Interviewer: The target is the cell division inhibitor SulA from Pseudoalteromonas: MLQAQHLSTPHTQQSDERATNKLSVINVQDDIQETMALIEILQKHTCENKWTLLLAPDAVPSKSLLESLSIDHSKLLIIRKRHLINIEYVVTSALKNGNFGAVISWTNMLDEVTLSGLAANQNQFNGYFYHFSASKGITANINIC

The starting design is a 71-residue minibinder: MRSVEELVEILAERLAAGEYDEEFKEAVEELSEEYTPSEIGNLMLDALEDDDDSSVIRVFFLLNYIEENLQ

The predicted pose of the binder on its target:
């Protein structure tokens, strides 16, 4: 299983344990791992009393599943694809806002140039950005909600 | 209590104009009695006719307002 890959950032984590890295590219093998990674992100941020922004998600866990996992869904905001014309602008605005703890994007919504630009400016973020790479094997498990 | 459609229209007009007057505040308070901030944000995103990034940013401002003033 390949972990997140990037051109200049090491994928080993010895030095990064002290660095504040606010942008993550997440590579998962299938929809089950994608859903589990999403749940982990939501659990990580649920106690921050901040918004979690979901950009045009393909599938979101149901309200009942989130409640069973003690995830506060009252702070989830879903932006539909029609409102994402300049995605970098939306992501940057949310991450600089101060009330957004996490911004999550899916699939090929962002190209490499845009990701590099966001990474170069991540020191200005007050929240964390997570980008899921395109999922490969598709199963019904991503449709938990 | 006014209808959800009327309240959303008031908020959409105020957000587009950048005007946060008493009618804005009352509409937010009335919606907050029946809806969570997440639900209000999504209602506004669905109601804003302009498919542009400025509309999204105005909703972010609305959510900040709710967090800071109506808890």
């Amino acid at each position: 299983m390949l972990q997140a890959q990037h051109l200049s950032t090491p994928h080993t984590q010895q030095s990064d344990e002290r660095a504040t890295n606010k942008l993550s590219v997440i590579n998962v093998q299938d929809d089950i791992q994608e859903t589990m990674a999403l749940i982990e992100i939501l659990q990580k941020h649920t106690c921050e009393n901040k918004w979690t922004l979901l950009l045009a998600p393909d599938a979101v866990p149901s309200k009942s599943l989130l409640e069973s996992l003690s995830i506060d869904h009252s702070k989830l905001l879903i932006i539909r694809k029609r409102h994402l014309i300049n995605i970098e602008y939306v992501v940057t605005s949310a991450l600089k806002n101060g009330n957004f703890g996490a911004v999550i994007s899916w699939t090929n919504m962002l190209d490499e140039v845009t990701l590099s630009g966001l990474a170069a400016n991540q020191n200005q973020f007050n929240g964390y950005f997570y980008h899921f790479s395109a999922s490969k094997g598709i199963t019904a498990n991503i449709n938990i909600c | 209590m006014r209808s959800v459609e009327e309240l959303v229209e008031i908020l959409a007009e105020r957000l587009a104009a950048g005007e946060y007057d008493e009618e804005f505040k009352e509409a937010v308070e009335e919606l907050s009695e029946e809806y969570t901030p997440s639900e209000i944000g999504n209602l506004m995103l669905d109601a804003l006719e302009d498919d542009d990034d400025s509309s999204v940013i105005r909703v972010f401002f609305l959510l900040n307002y709710i967090e800071e003033n109506l808890q």

Where do they meet?

Designer: Binder helices 3 and 4 cover SulA's strand residues Trp51, Leu77 and Ile79 and the helix carrying Tyr89 and Val90. The binder's connecting loop lies near SulA's Ile85. All structures and outcomes here are computed and would need confirming by experiment.

Interviewer: Which way does binding move with the binder edits leucine 45 to glutamate and aspartate 51 to valine?

Designer: Predicted binding deteriorates, and no reliable pose emerges. Binder Leu45 rests against SulA's Leu77 and Ile79, while binder Asp51 only grazes the target. Burying a charge at 45 is a plausible cost, though the edits aren't separated.

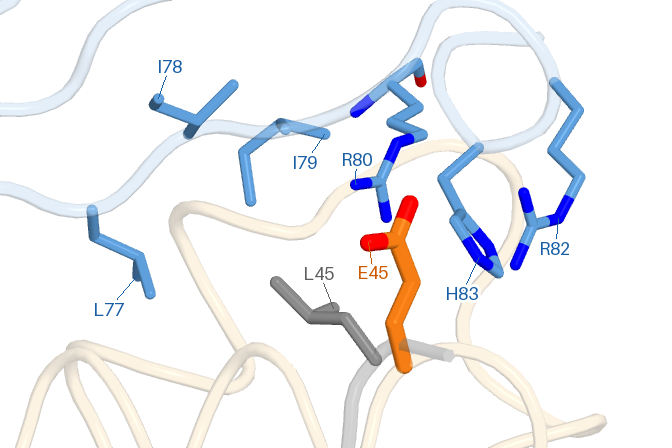
Leucine 45 to glutamate, overlaid on the earlier pose, with the old side chain gray, the new orange, and target residues including Leu77 and Ile79 blue. Throughout, dashed lines are the polar contacts of just the one model drawn; the text counts only contacts that most of the models share.

Interviewer: How do serine 38 to threonine and aspartate 46 to glutamate shift affinity?

Designer: Predicted affinity drops. Binder Ser38 touches SulA's Trp51, and binder Asp46 forms salt bridges with SulA's Arg80 and Arg82. Both edits are conservative, and without a dependable pose the loss is unexplained.

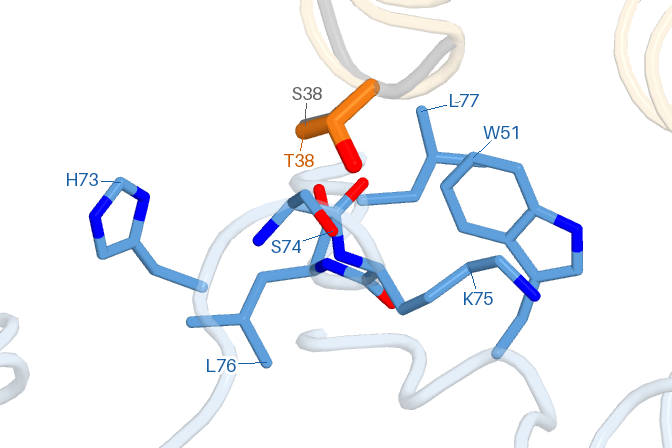
Serine 38 to threonine, overlaid on the earlier pose near target Trp51 and Ser74.

Interviewer: Would aspartate 52 to arginine destabilise the complex?

Designer: Yes, that is the prediction. Binder Asp52 only brushes SulA's Ile85, and the variant's placement is uncertain. The contacts don't explain it, though added positive charge may be unwelcome near SulA's arginines.

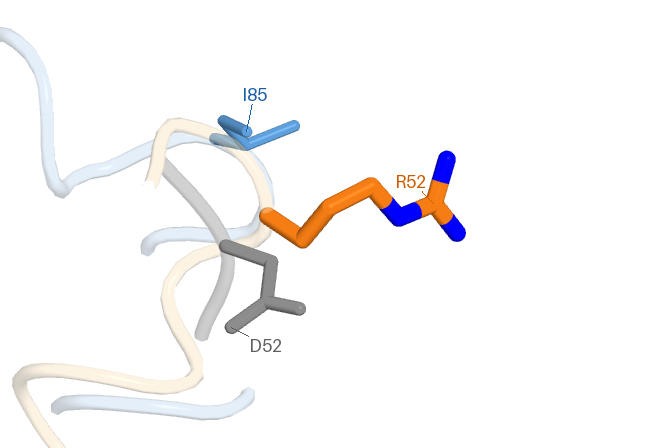
Aspartate 52 to arginine, overlaid on the earlier pose near target Ile85.

Interviewer: Do glycine 41 to methionine and aspartate 46 to tryptophan improve binding?

Designer: No, modelled binding declines, with no clear pose. Binder Gly41 sits close to SulA's Leu77, perhaps leaving little room, and tryptophan cannot replace the aspartate's salt bridges.

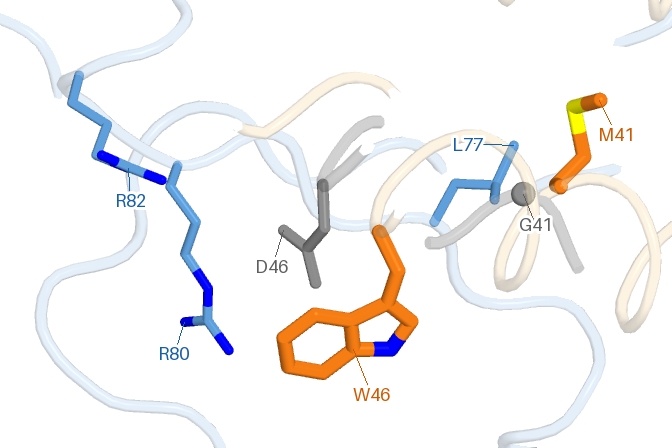
Glycine 41 to methionine and aspartate 46 to tryptophan, with target Leu77, Arg80 and Arg82.

Interviewer: Which way does glutamate 67 to lysine take binding?

Designer: Predicted binding improves, making this the best design so far. The glutamate's salt bridge with SulA's Lys75 gives way to hydrogen bonds with SulA's Asn99 and the backbone of its Asn49. Lysine's long reach and donor tip appear to suit these loops.

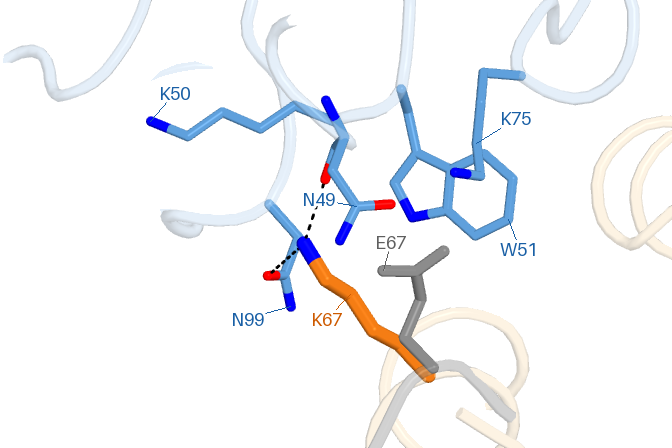
Glutamate 67 to lysine, with target Asn49, Lys75 and Asn99.

Interviewer: How does affinity respond to serine 38 to threonine with aspartate 53 to proline?

Designer: Computed affinity rises sharply, and both edits carry forward. Binder Thr38 keeps a hydrogen bond to SulA's Ser74 backbone and adds contact with its Trp51 and Leu76. Binder Pro53 loses a hydrogen bond but still touches SulA's Asn86 and Tyr89. Threonine's methyl may fill space while proline stiffens the loop, but neither earns sole credit.

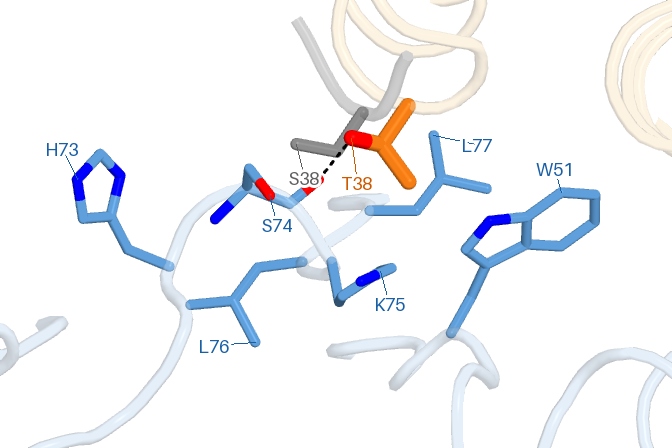
Serine 38 to threonine, with target Trp51, Ser74 and Leu76.

Interviewer: Would aspartate 50 to valine destabilise the complex?

Designer: Yes, severely, by prediction. Valine leans on SulA's His83, which aspartate hardly reaches, but binder Pro53 loses target Asn86 and binder Asn64 loses target Asn97. The local gain may disturb the wider fit.

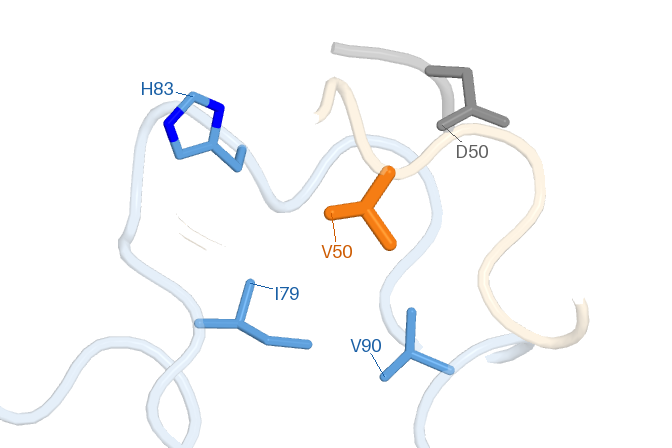
Aspartate 50 to valine near target His83, with the old binder overlaid on the new pose.

Interviewer: Does leucine 63 to phenylalanine improve on the best design so far?

Designer: No, expected binding declines steeply, leaving no trustworthy pose. The leucine fits against SulA's Trp51 and Leu77, where a rigid ring may be too bulky.

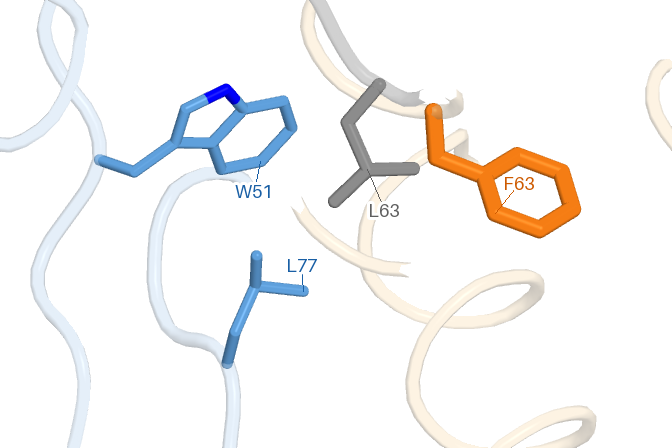
Leucine 63 to phenylalanine, with target Trp51 and Leu77.

Interviewer: Where does binding go with leucine 45 to tyrosine and lysine 67 to arginine?

Designer: Far downward in the prediction, with no settled pose. Tyrosine may crowd SulA's Leu77, and arginine's broad tip may not reproduce lysine's bonds to SulA's Asn49 and Asn99. Either could be responsible.

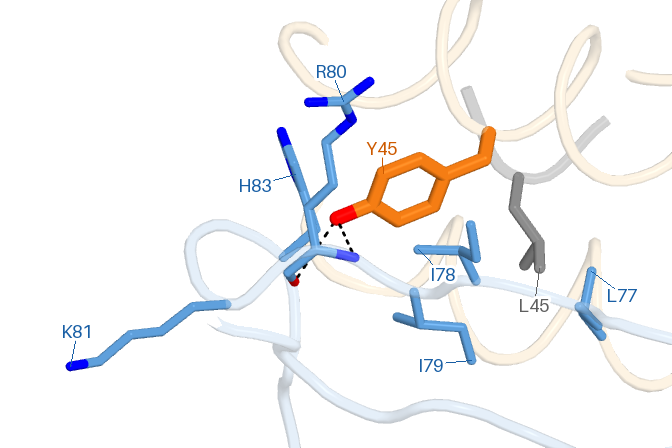
Leucine 45 to tyrosine, with target Leu77, Ile79 and His83.

Interviewer: How does proline 53 to tyrosine shift affinity?

Designer: Predicted affinity drops. Both side chains touch SulA's Asn86 and Tyr89, so the contacts don't explain it. Proline's value may lie in restraining the loop.

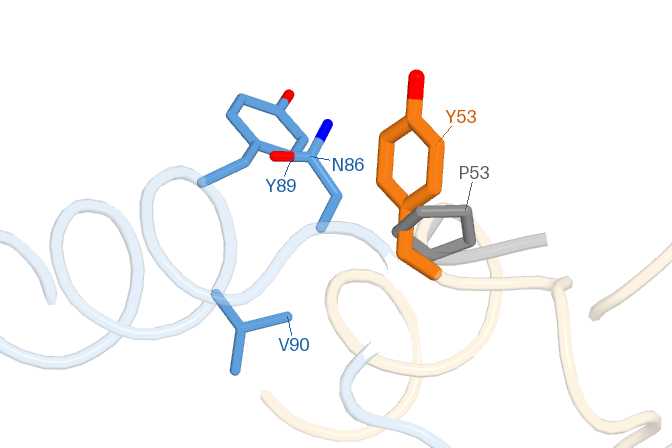
Proline 53 to tyrosine, with target Asn86, Tyr89 and Val90.

Interviewer: Would glycine 41 to proline and phenylalanine 60 to methionine destabilise the complex?

Designer: Yes, a large loss is expected, and the pose is unresolved. Proline may distort helix 3. Binder Phe60 fills a hydrophobic pocket including SulA's Leu77, Ile79 and Phe100, which flexible methionine may fill less well.

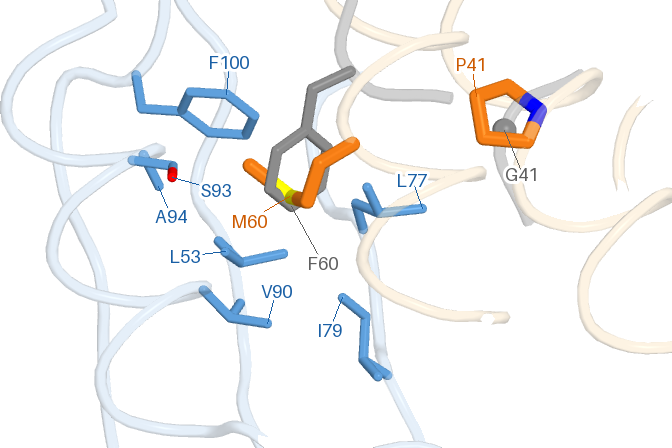
Glycine 41 to proline and phenylalanine 60 to methionine, with target Leu77, Ile79 and Phe100.

Interviewer: Do proline 37 to tyrosine and aspartate 46 to asparagine improve binding?

Designer: No, computed binding declines. Tyrosine loses proline's contact with SulA's Trp51. Position 46 loses its charge and its backbone hydrogen bond to SulA's Arg82. Both changes may contribute.

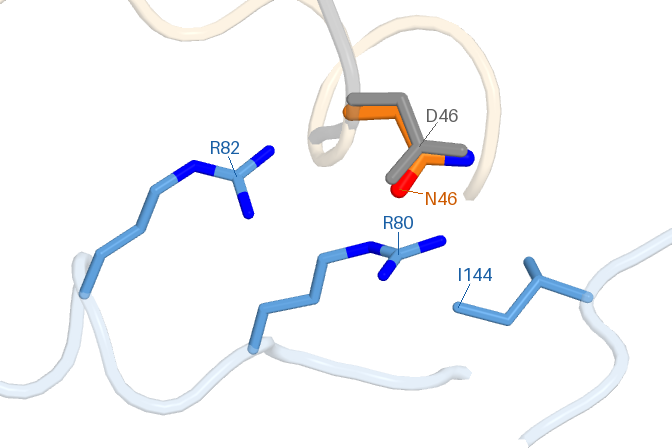
Aspartate 46 to asparagine, with target Arg80 and Arg82.

Interviewer: Which way does leucine 45 to alanine move binding?

Designer: Predicted binding deteriorates greatly. Packing against SulA's Leu77 disappears, as do backbone hydrogen bonds to its Arg82 and His83. This single edit suggests that leucine's bulk also helps seat the binder's backbone.

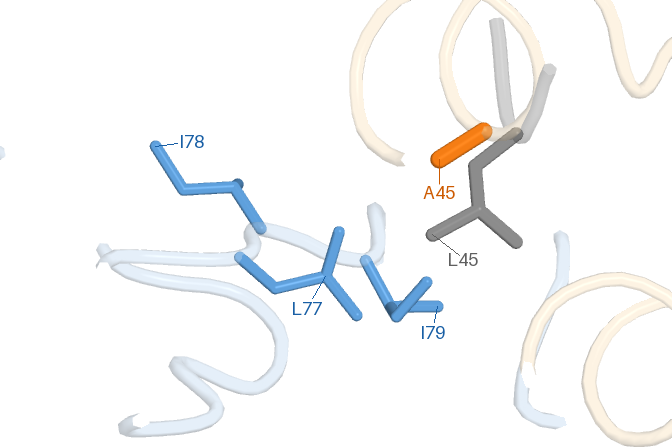
Leucine 45 to alanine, with target Leu77, Ile78 and Ile79.

Interviewer: What happens to affinity with phenylalanine 60 to asparagine and asparagine 64 to aspartate?

Designer: Modelled affinity drops sharply, with no convincing pose. A small polar residue probably leaves the hydrophobic pocket underfilled. Aspartate also lacks the amide donor of binder Asn64, which bonds to SulA's Asn97 and Asn99.

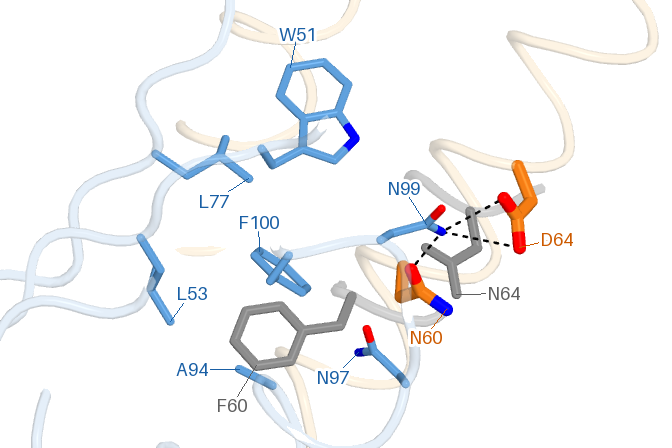
Phenylalanine 60 to asparagine and asparagine 64 to aspartate, with target Asn97, Asn99 and Phe100.

Interviewer: Would leucine 43 to methionine and isoleucine 57 to methionine destabilise the complex?

Designer: No, it is predicted to be stabilised, and this becomes the best design so far. Binder Met57 keeps SulA's Tyr89 and Ser93 and also reaches its Val90. Binder Thr36 and Leu48 gain hydrogen bonds, though binder Pro53 leaves target Asn86 and Tyr89. Position 43 makes no steady contact, so 57 seems the likelier contributor, but it isn't isolated.

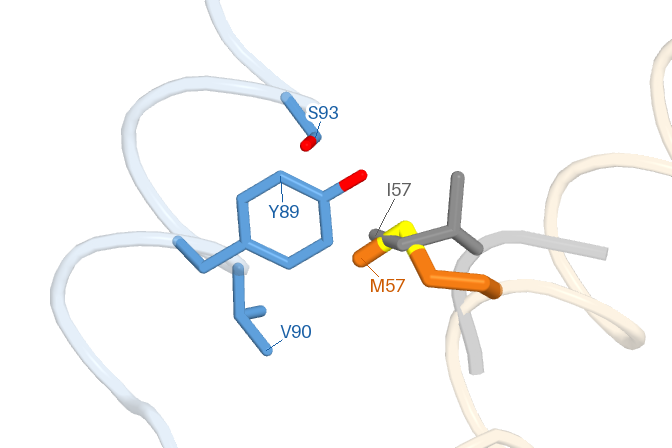
Isoleucine 57 to methionine, with target Tyr89, Val90 and Ser93.

Interviewer: Do leucine 48 to threonine and phenylalanine 60 to tryptophan improve binding?

Designer: No, predicted binding declines greatly. Position 48 loses its backbone bond to SulA's Arg82. Tryptophan stays in the pocket but loses SulA's Leu77 and Ser93, and binder Thr38 slips off target Trp51 and Lys75. The binder may be shifting, at a cost that regained salt bridges from its Asp46 don't offset.

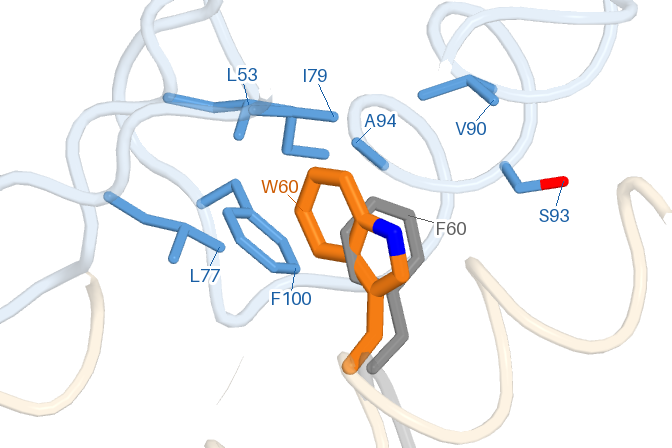
Phenylalanine 60 to tryptophan, with target Leu77, Ser93 and Phe100.

Interviewer: Which way does binding go with threonine 38 to tyrosine and glutamate 39 to serine?

Designer: Steeply downward, by prediction. Tyrosine loses threonine's packing and its bond to SulA's Ser74, while binder Glu39 has little contact to lose. Binder Thr36, Asn42 and Leu45 also lose hydrogen bonds, suggesting that the ring pushes helix 3 away.

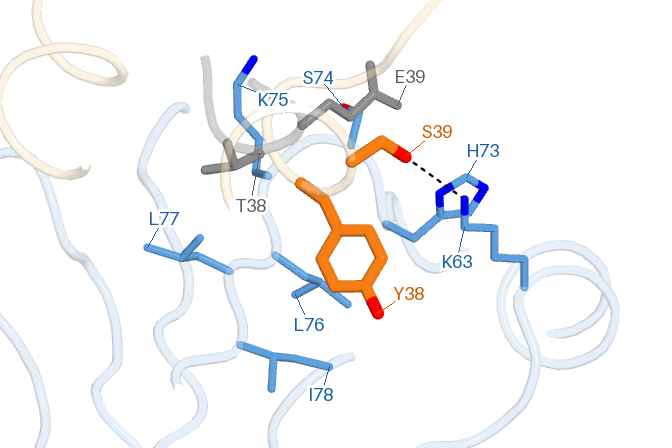
Threonine 38 to tyrosine and glutamate 39 to serine, with target Ser74 and Leu77.

Interviewer: Which design is best overall?

Designer: The one combining serine 38 to threonine, leucine 43 to methionine, aspartate 53 to proline, isoleucine 57 to methionine and glutamate 67 to lysine. It has a confidently modelled interface and is predicted to bind far better than the start: MRSVEELVEILAERLAAGEYDEEFKEAVEELSEEYTPTEIGNMMLDALEDDDPSSVMRVFFLLNYIKENLQ

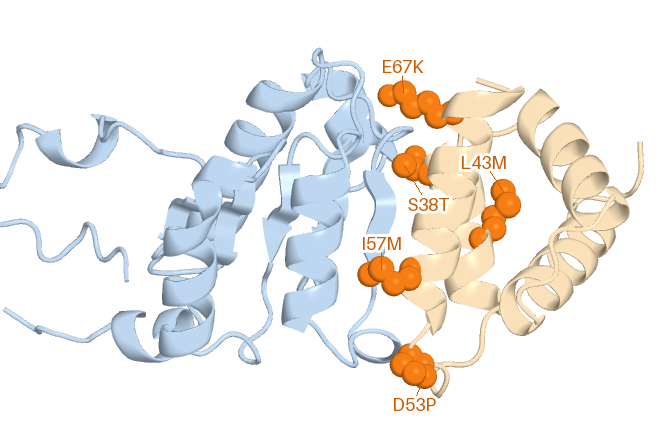
The final complex, with the target pale blue, the binder pale orange and the changed side chains as orange spheres.

Interviewer: What does this target want from a binder?

Designer: The predictions favor a closely fitted hydrophobic core: binder Phe60 in the pocket, leucines at 45 and 63 against SulA's Leu77, and methionine at 57, introduced alongside Met43, reaching SulA's Val90.

Around that core, they favor binder Pro37 and a compact Thr38 against SulA's Trp51, proline at 53 in the loop, and aspartates retained at 46, 50 and 52. Binder Asn42 bonds to the target's strand backbone, while binder Asn64 and Lys67 engage SulA's Asn99.

They disfavor shrinking position 45 or putting phenylalanine at 63. Paired edits also caution against bulky replacements at 37, 38 or 41, proline at 41, a charge or ring at 45, and exchanging the phenylalanine at 60.